Client: Which surface of the target does this nanobody cover?

Consultant: The target is a CopY family transcriptional regulator from Streptomyces, possibly a single domain of it. The nanobody lies across a group of strands and a neighboring proline-containing loop, and it reaches the C-terminal tail. All structures and binding outcomes here come from computation, and none is a measurement.

Client: The target sequence is: MTLGALESAVMRVCWEVQAPVTVRAVLDRLNEGRERPLAYTTVMTVMTRLAEKRLLDRAIQGRGYAYTAAVADEAAIAVREVLRAHGDAAVAHFAAEASLDPQLRDRLRRLLEQSP

The starting nanobody is: QVQLVESGGGLVQPGGSLRLSCAASGFTFSDYNMIWVRQAPGKGPEWIAYIKADGTIYRDDSTKGRFTISRDNAKNTLYLQMTSLKPEDTALYYCARQLRYGGGFAYRGPGTQVTVSS

Predicted starting complex, target first:
Amino acid sequence: MTLGALESAVMRVCWEVQAPVTVRAVLDRLNEGRERPLAYTTVMTVMTRLAEKRLLDRAIQGRGYAYTAAVADEAAIAVREVLRAHGDAAVAHFAAEASLDPQLRDRLRRLLEQSP
Amino acid sequence: QVQLVESGGGLVQPGGSLRLSCAASGFTFSDYNMIWVRQAPGKGPEWIAYIKADGTIYRDDSTKGRFTISRDNAKNTLYLQMTSLKPEDTALYYCARQLRYGGGFAYRGPGTQVTVSS
């Protein structure tokens, strides 16, 4: 899955804030320093689309929605896409790569012991 | 295994107060951001208040001043102090834990019912 430029910019704002944000809050962050400001409806449409793609979670807040990132970073998006596209084959290849690299193997083992 | 169990709900008259608790186990509570969510019949979920591991608080403007989120990391417990309760606050209230590194909220408790009625 490839994100458009504005989709990527919105995701970066959500990752930087690390708390629930409104469309207004994202809009204001994106418009900092812009010569031609984005319209509210443009940002709202993008955030709605990202929620439909399950890259943002949203819930009611006041008269609208608050959003948080549903994925931790761009690497999480890439891994999700590889697993969606290739399923068990991707898992086998991840295991093979870890088997060839003792540092990666040890780090992966440690991460699997942690609560996600 | 991650477990969250809410308590403290019940029937209360308008203007009353309740303190909800969320007991956490199966993970290092102090490392994780937490949220209170409510859901009334026929409505979608509504984020009430969010608290980060470092204690930073974000809350819904519509309940500003009436609901206070807090955490006691020594007791692995999240709290929601509710005051000046109104009939429209009637809902199932549950806590949820954010995934590590700022992902979504994958773990929630079963909730505790709050009913505000005369």

Numbering runs sequentially along each chain, with no antibody scheme. What does G104Q do in the binder's CDR3?

Consultant: It ranks about level with the start, which stays the best design so far. The glycine only grazes target D57, A69 and A70, whereas glutamine rests against A70. That closer contact brings no evident benefit, perhaps because a polar amide has little to gain beside an alanine methyl group.

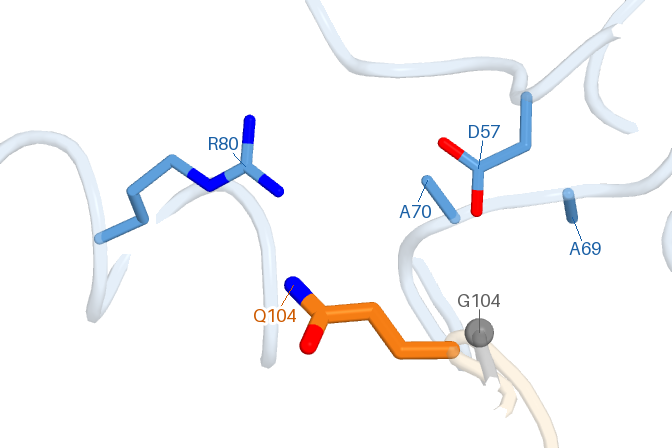
G104Q, with the old side chain in gray, the new one in orange, and target D57, A69, A70 and R80 in blue. Here and below, any dashes link polar atoms that lie close in one sampled model; the description keeps to bonds found in a majority of the models.

Client: How does Y50D in CDR2 fare?

Consultant: It gives a large predicted loss. The tyrosine lies against target A19 and P20 and hydrogen-bonds to the backbone of Q18. With aspartate, the binder has no reliable placement. A short, charged side chain is probably a poor substitute for a ring covering nonpolar residues.

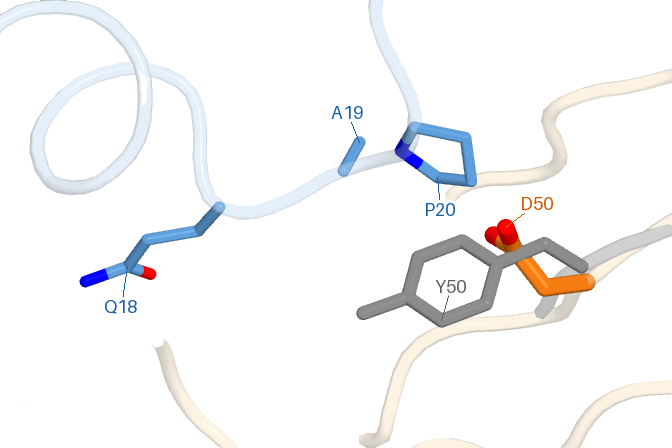
Y50D laid onto the earlier design's pose, with target Q18, A19 and P20.

Client: And G104W, back in CDR3?

Consultant: That variant scores below the start. Glycine's light contact with target D57, A69 and A70 gives way to an uncertain binding arrangement. Since glutamine is tolerated here, the difficulty may be the bulk and rigidity of the indole ring.

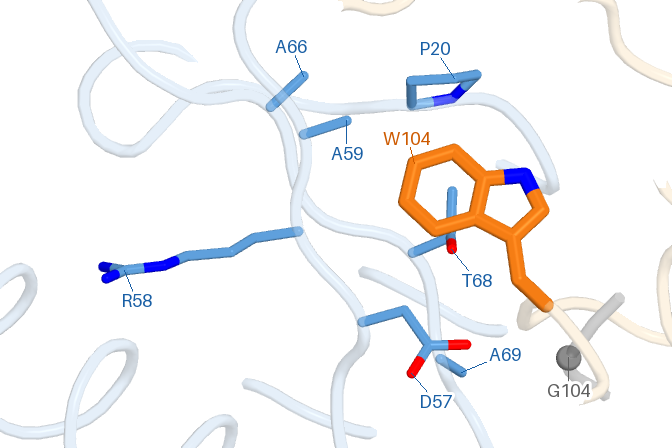
G104W with target P20, D57, R58, A59, A66, T68 and A69.

Client: What about R97Q, also in CDR3?

Consultant: It is expected to reduce affinity sharply. The arginine hydrogen-bonds to S115 in the target's tail, and the glutamine variant cannot be positioned with confidence. Glutamine can form hydrogen bonds too, so arginine's longer reach or positive charge may be what matters.

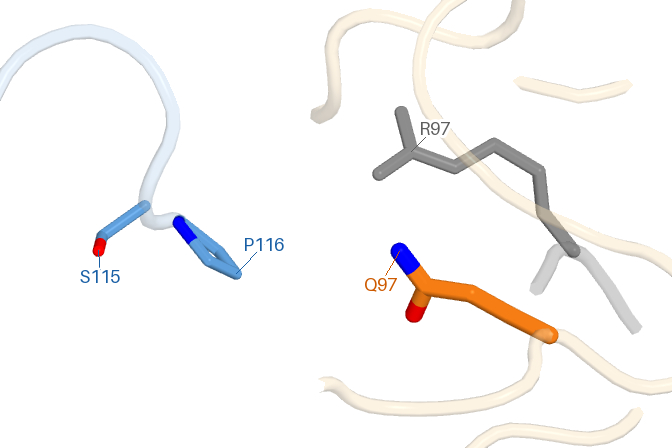
R97Q with target S115 and P116.

Client: What happens with R100W in the same loop?

Consultant: It ranks far worse than the start. Binder R100 shares a backbone-to-backbone hydrogen bond with target P116, and no dependable complex emerges with tryptophan. That bond needs no particular side chain, so it does not explain the loss. The large ring might disturb how the loop sits.

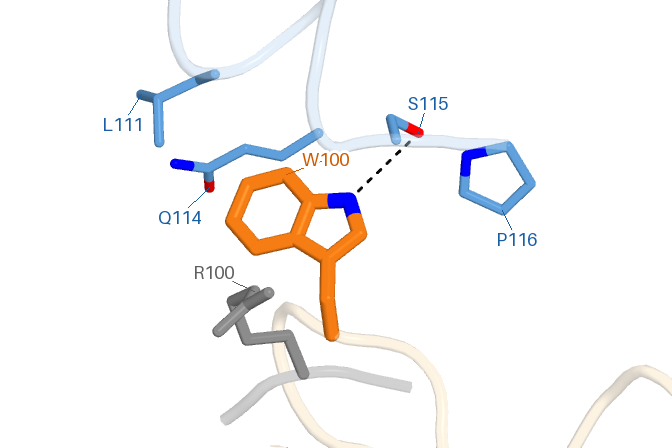
R100W with target L111, Q114, S115 and P116.

Client: How does G104V compare with the start?

Consultant: It comes out ahead in the prediction and becomes the best design so far. Where glycine hardly meets the target, valine sits against A70, V71 and A72. A compact hydrophobic side chain plausibly suits this nonpolar stretch better than polar glutamine or bulky tryptophan.

The binder also shifts. Its framework W47 gains packing and a hydrogen bond with target Q61, and its Q98 bonds to the backbone of target Q18. Meanwhile, W47 leaves target R58 and A59, and binder Y32 loses its bond to the backbone of target S115. The gain may reflect this whole rearrangement.

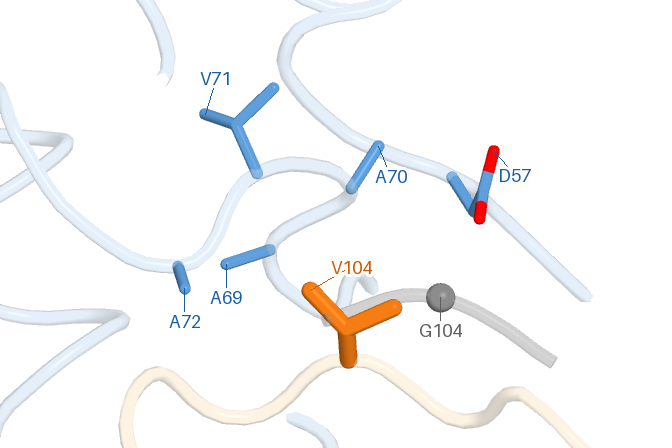
G104V with target D57, A69, A70, V71 and A72.

Client: With G104V carried forward, what does Y101L in CDR3 do?

Consultant: It scores far below the best design so far. The tyrosine only brushes target Q18 and A72, yet with leucine the binding mode is unresolved. Such faint contacts do not account for the drop, although the ring could be supporting the shape of CDR3.

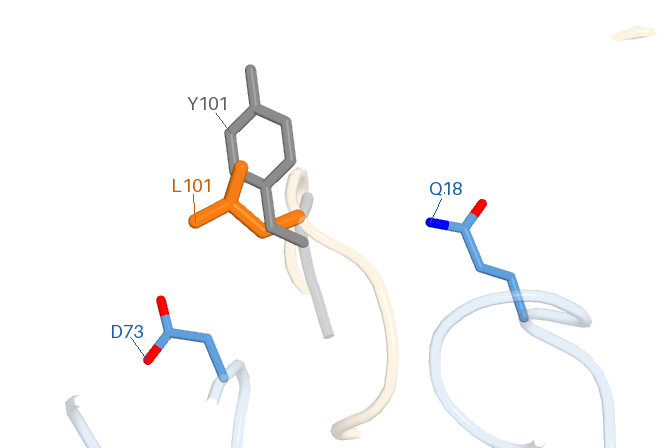
Y101L with target Q18 and D73.

Client: And K52Y in CDR2?

Consultant: This is a predicted gain, making K52Y/G104V the best design so far. Lysine scarcely reaches target Q18, while tyrosine hydrogen-bonds to the backbone of target V17. Its rigid ring may present a bonding group more steadily than the flexible lysine does.

Elsewhere, binder N33 gains a hydrogen bond to target Q18, and binder W47 returns to target R58 and A59 while giving up Q61. The backbone bond between binder P45 and target I60 also disappears.

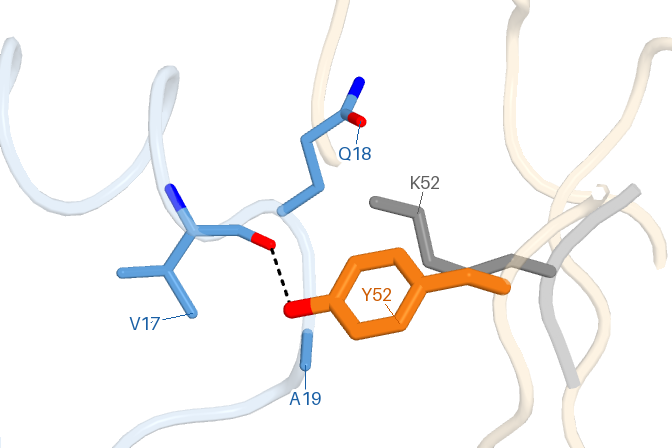
K52Y with target V17, Q18 and A19.

Client: On that background, how does Y50T in CDR2 rank?

Consultant: Far worse. The tyrosine still covers target A19 and P20 in the best design so far, and threonine leaves no convincing fit. Threonine is uncharged and has a hydroxyl, which suggests that the earlier aspartate result involves the missing ring as well as any effect of charge.

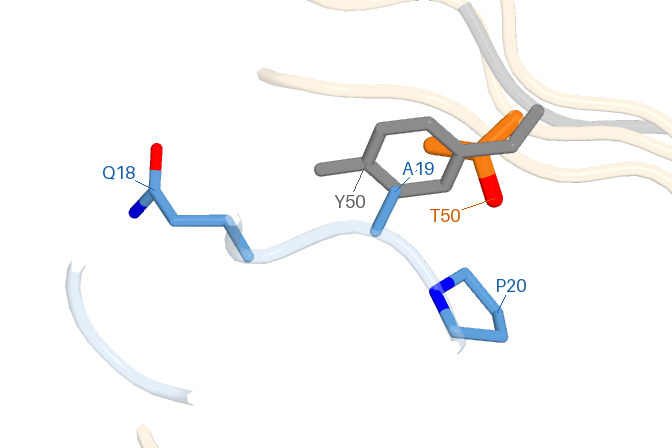
Y50T laid onto the earlier design's pose, with target Q18, A19 and P20.

Client: What does F105L do in CDR3?

Consultant: The prediction puts it far behind. Phenylalanine presses against target P20 and T68, whereas leucine keeps no consistent contact with the target. Hydrophobic character alone seems insufficient, and spanning those residues may take the reach and flat face of an aromatic ring.

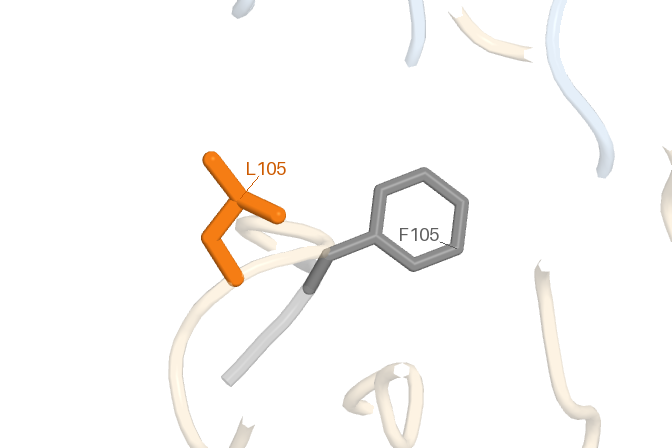
F105L with the old binder laid onto the new pose and no target residue close enough to draw.

Client: What is the outcome for Y58D in CDR2?

Consultant: A large predicted loss. Binder Y58 rests on target V17 and A19, and the aspartate variant has no trustworthy placement. A carboxylate is costly to remove from water, so it may be especially unwelcome beside these nonpolar side chains.

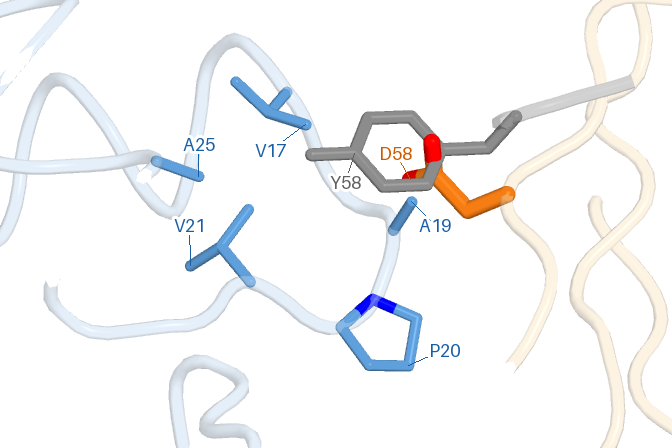
Y58D laid onto the earlier design's pose, with target V17, A19, P20, V21 and A25.

Client: How about Q98L in CDR3?

Consultant: It is expected to reduce affinity greatly. Glutamine hydrogen-bonds to the backbone of target Q18, and with leucine the complex becomes uncertain. Leucine is similar in size, but its side chain cannot make that bond, which points to a need for a polar group here.

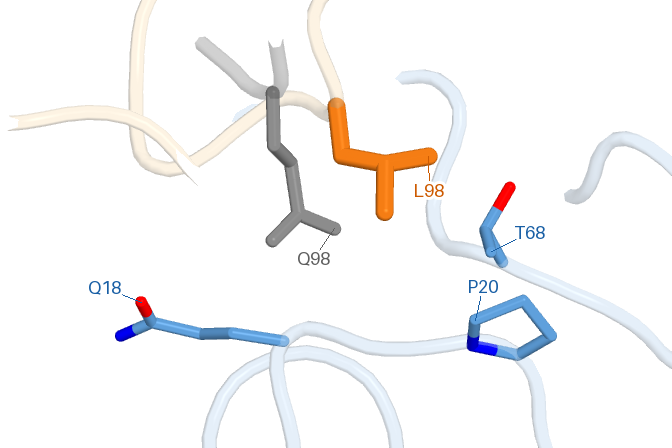
Q98L with target Q18, P20 and T68.

Client: Returning to CDR2, what does Y58T do?

Consultant: The ranking is essentially unchanged, and the best design so far keeps its tyrosine. The ring's packing against target V17 and A19 dwindles to a glancing contact between threonine and A19. That packing therefore looks dispensable, and the Y58D loss more likely comes from introducing aspartate than from removing the ring.

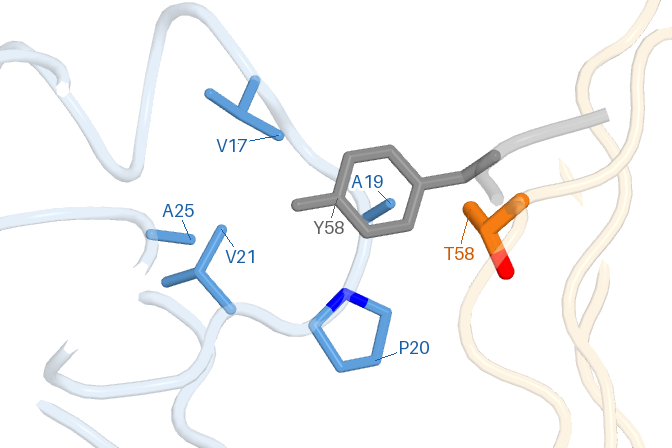
Y58T with target V17, A19, P20, V21 and A25.

Client: And V104I in CDR3?

Consultant: It scores about the same, so valine stays. Both side chains lean on target A70 in this background, although with isoleucine, binder W47 loses contact with target R58 and Y67. The position appears to accept either branched hydrophobic residue, with no reward for the extra carbon.

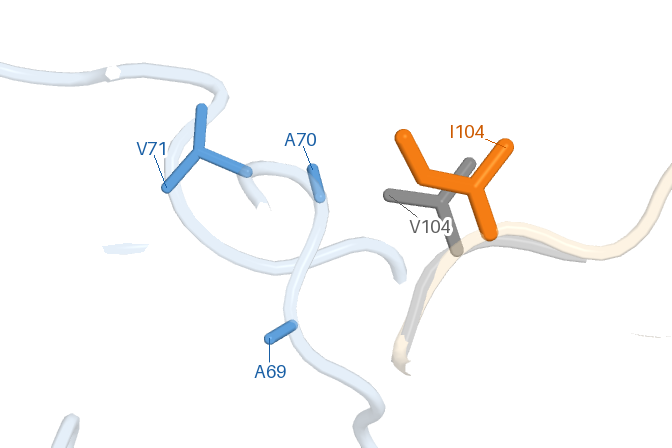
V104I with target A69, A70 and V71.

Client: Where does Y50Q in CDR2 land?

Consultant: Far below the best design so far. Tyrosine's contact with target A19 and P20 gives way to a binder with no well-defined position. Glutamine is longer than aspartate or threonine and still does not substitute. Aromatic rings often stack favorably on proline, which could explain all three results.

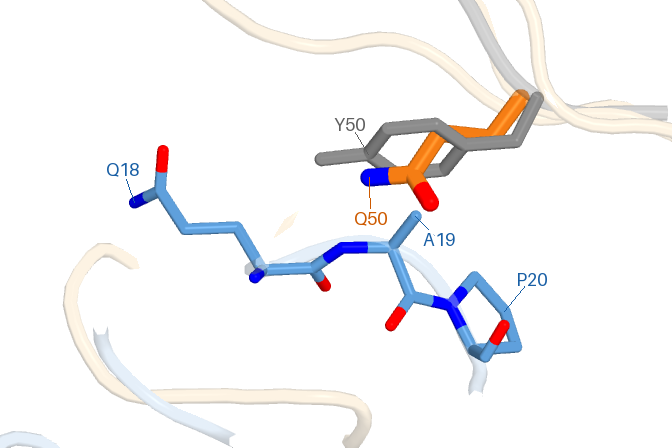
Y50Q laid onto the earlier design's pose, with target Q18, A19 and P20.

Client: What does R100P do to CDR3?

Consultant: It makes no clear difference to the ranking and is not carried forward. In this design the arginine has no lasting target contact, and proline only skims target Q18. Arginine thus seems unnecessary here. The R100W loss may be specific to tryptophan or to the starting pose, where this position bonds to the tail.

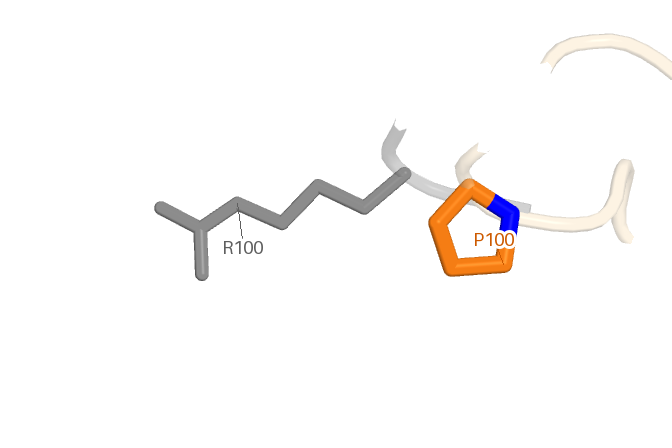
R100P, with no target residue close enough to draw.

Client: And its neighbor in CDR3, L99N?

Consultant: That mutation is expected to enhance affinity and joins the best design so far. Neither leucine nor asparagine holds a stable contact with the target, so direct interactions do not explain the gain. Elsewhere, binder Y101 now lies against target P116, while binder N33 loses its hydrogen bond to target Q18 and binder F105 leaves target P20. A polar residue may favor a different loop shape, but that is conjecture.

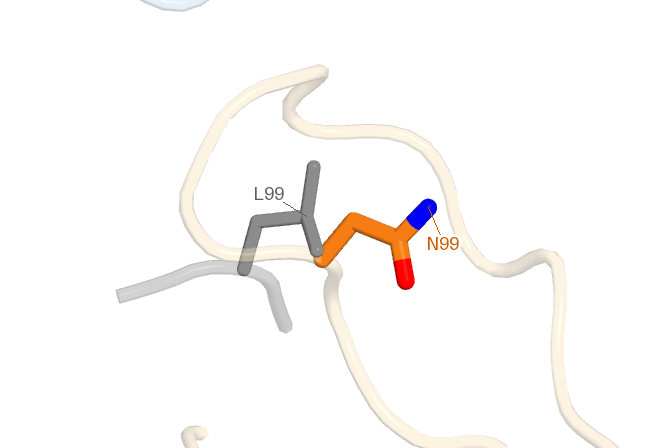
L99N, with no target residue near enough to be shown.

Client: Which design is best overall?

Consultant: K52Y/L99N/G104V, which ranks far better than the start, with moderate confidence in its predicted interface. Its sequence is: QVQLVESGGGLVQPGGSLRLSCAASGFTFSDYNMIWVRQAPGKGPEWIAYIYADGTIYRDDSTKGRFTISRDNAKNTLYLQMTSLKPEDTALYYCARQNRYGGVFAYRGPGTQVTVSS

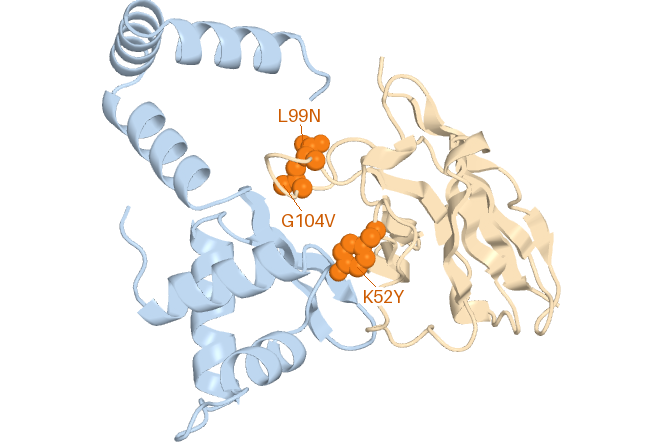
The whole final complex, with the target in pale blue, the binder in pale orange, and the side chains changed by K52Y/L99N/G104V as orange spheres.

Client: What does this target want from a binder?

Consultant: Around target V17 to P20, the predictions favor nonpolar cover combined with hydrogen bonds to the backbone. That means tyrosine at binder position 50 over A19 and P20, tyrosine at 52 bonding to V17, and glutamine at 98 bonding to Q18.

On the strands, they favor valine or isoleucine at binder position 104 against target A70, and phenylalanine at 105 against target T68. Framework W47 spreads over target P20, R58, A59 and A66 to T68 and makes a backbone bond with I60, which binder E46 also touches. No variant tests those framework residues.

In the rest of CDR3, the favored design keeps R97 bonded to the backbone of target P116, with binder Y101 resting on that same proline. The backbones of binder Y101 and G102 pair with target A72 and V71, respectively. Asparagine is preferred to leucine at 99, despite making no steady contact.

The predictions leave room for threonine at binder position 58 and, in the later pose, proline at 100. They disfavor aspartate at 58, tryptophan at 100 or 104 in the starting design, glutamine at 97, leucine at 98, and giving up the aromatic rings at 50, 101 and 105.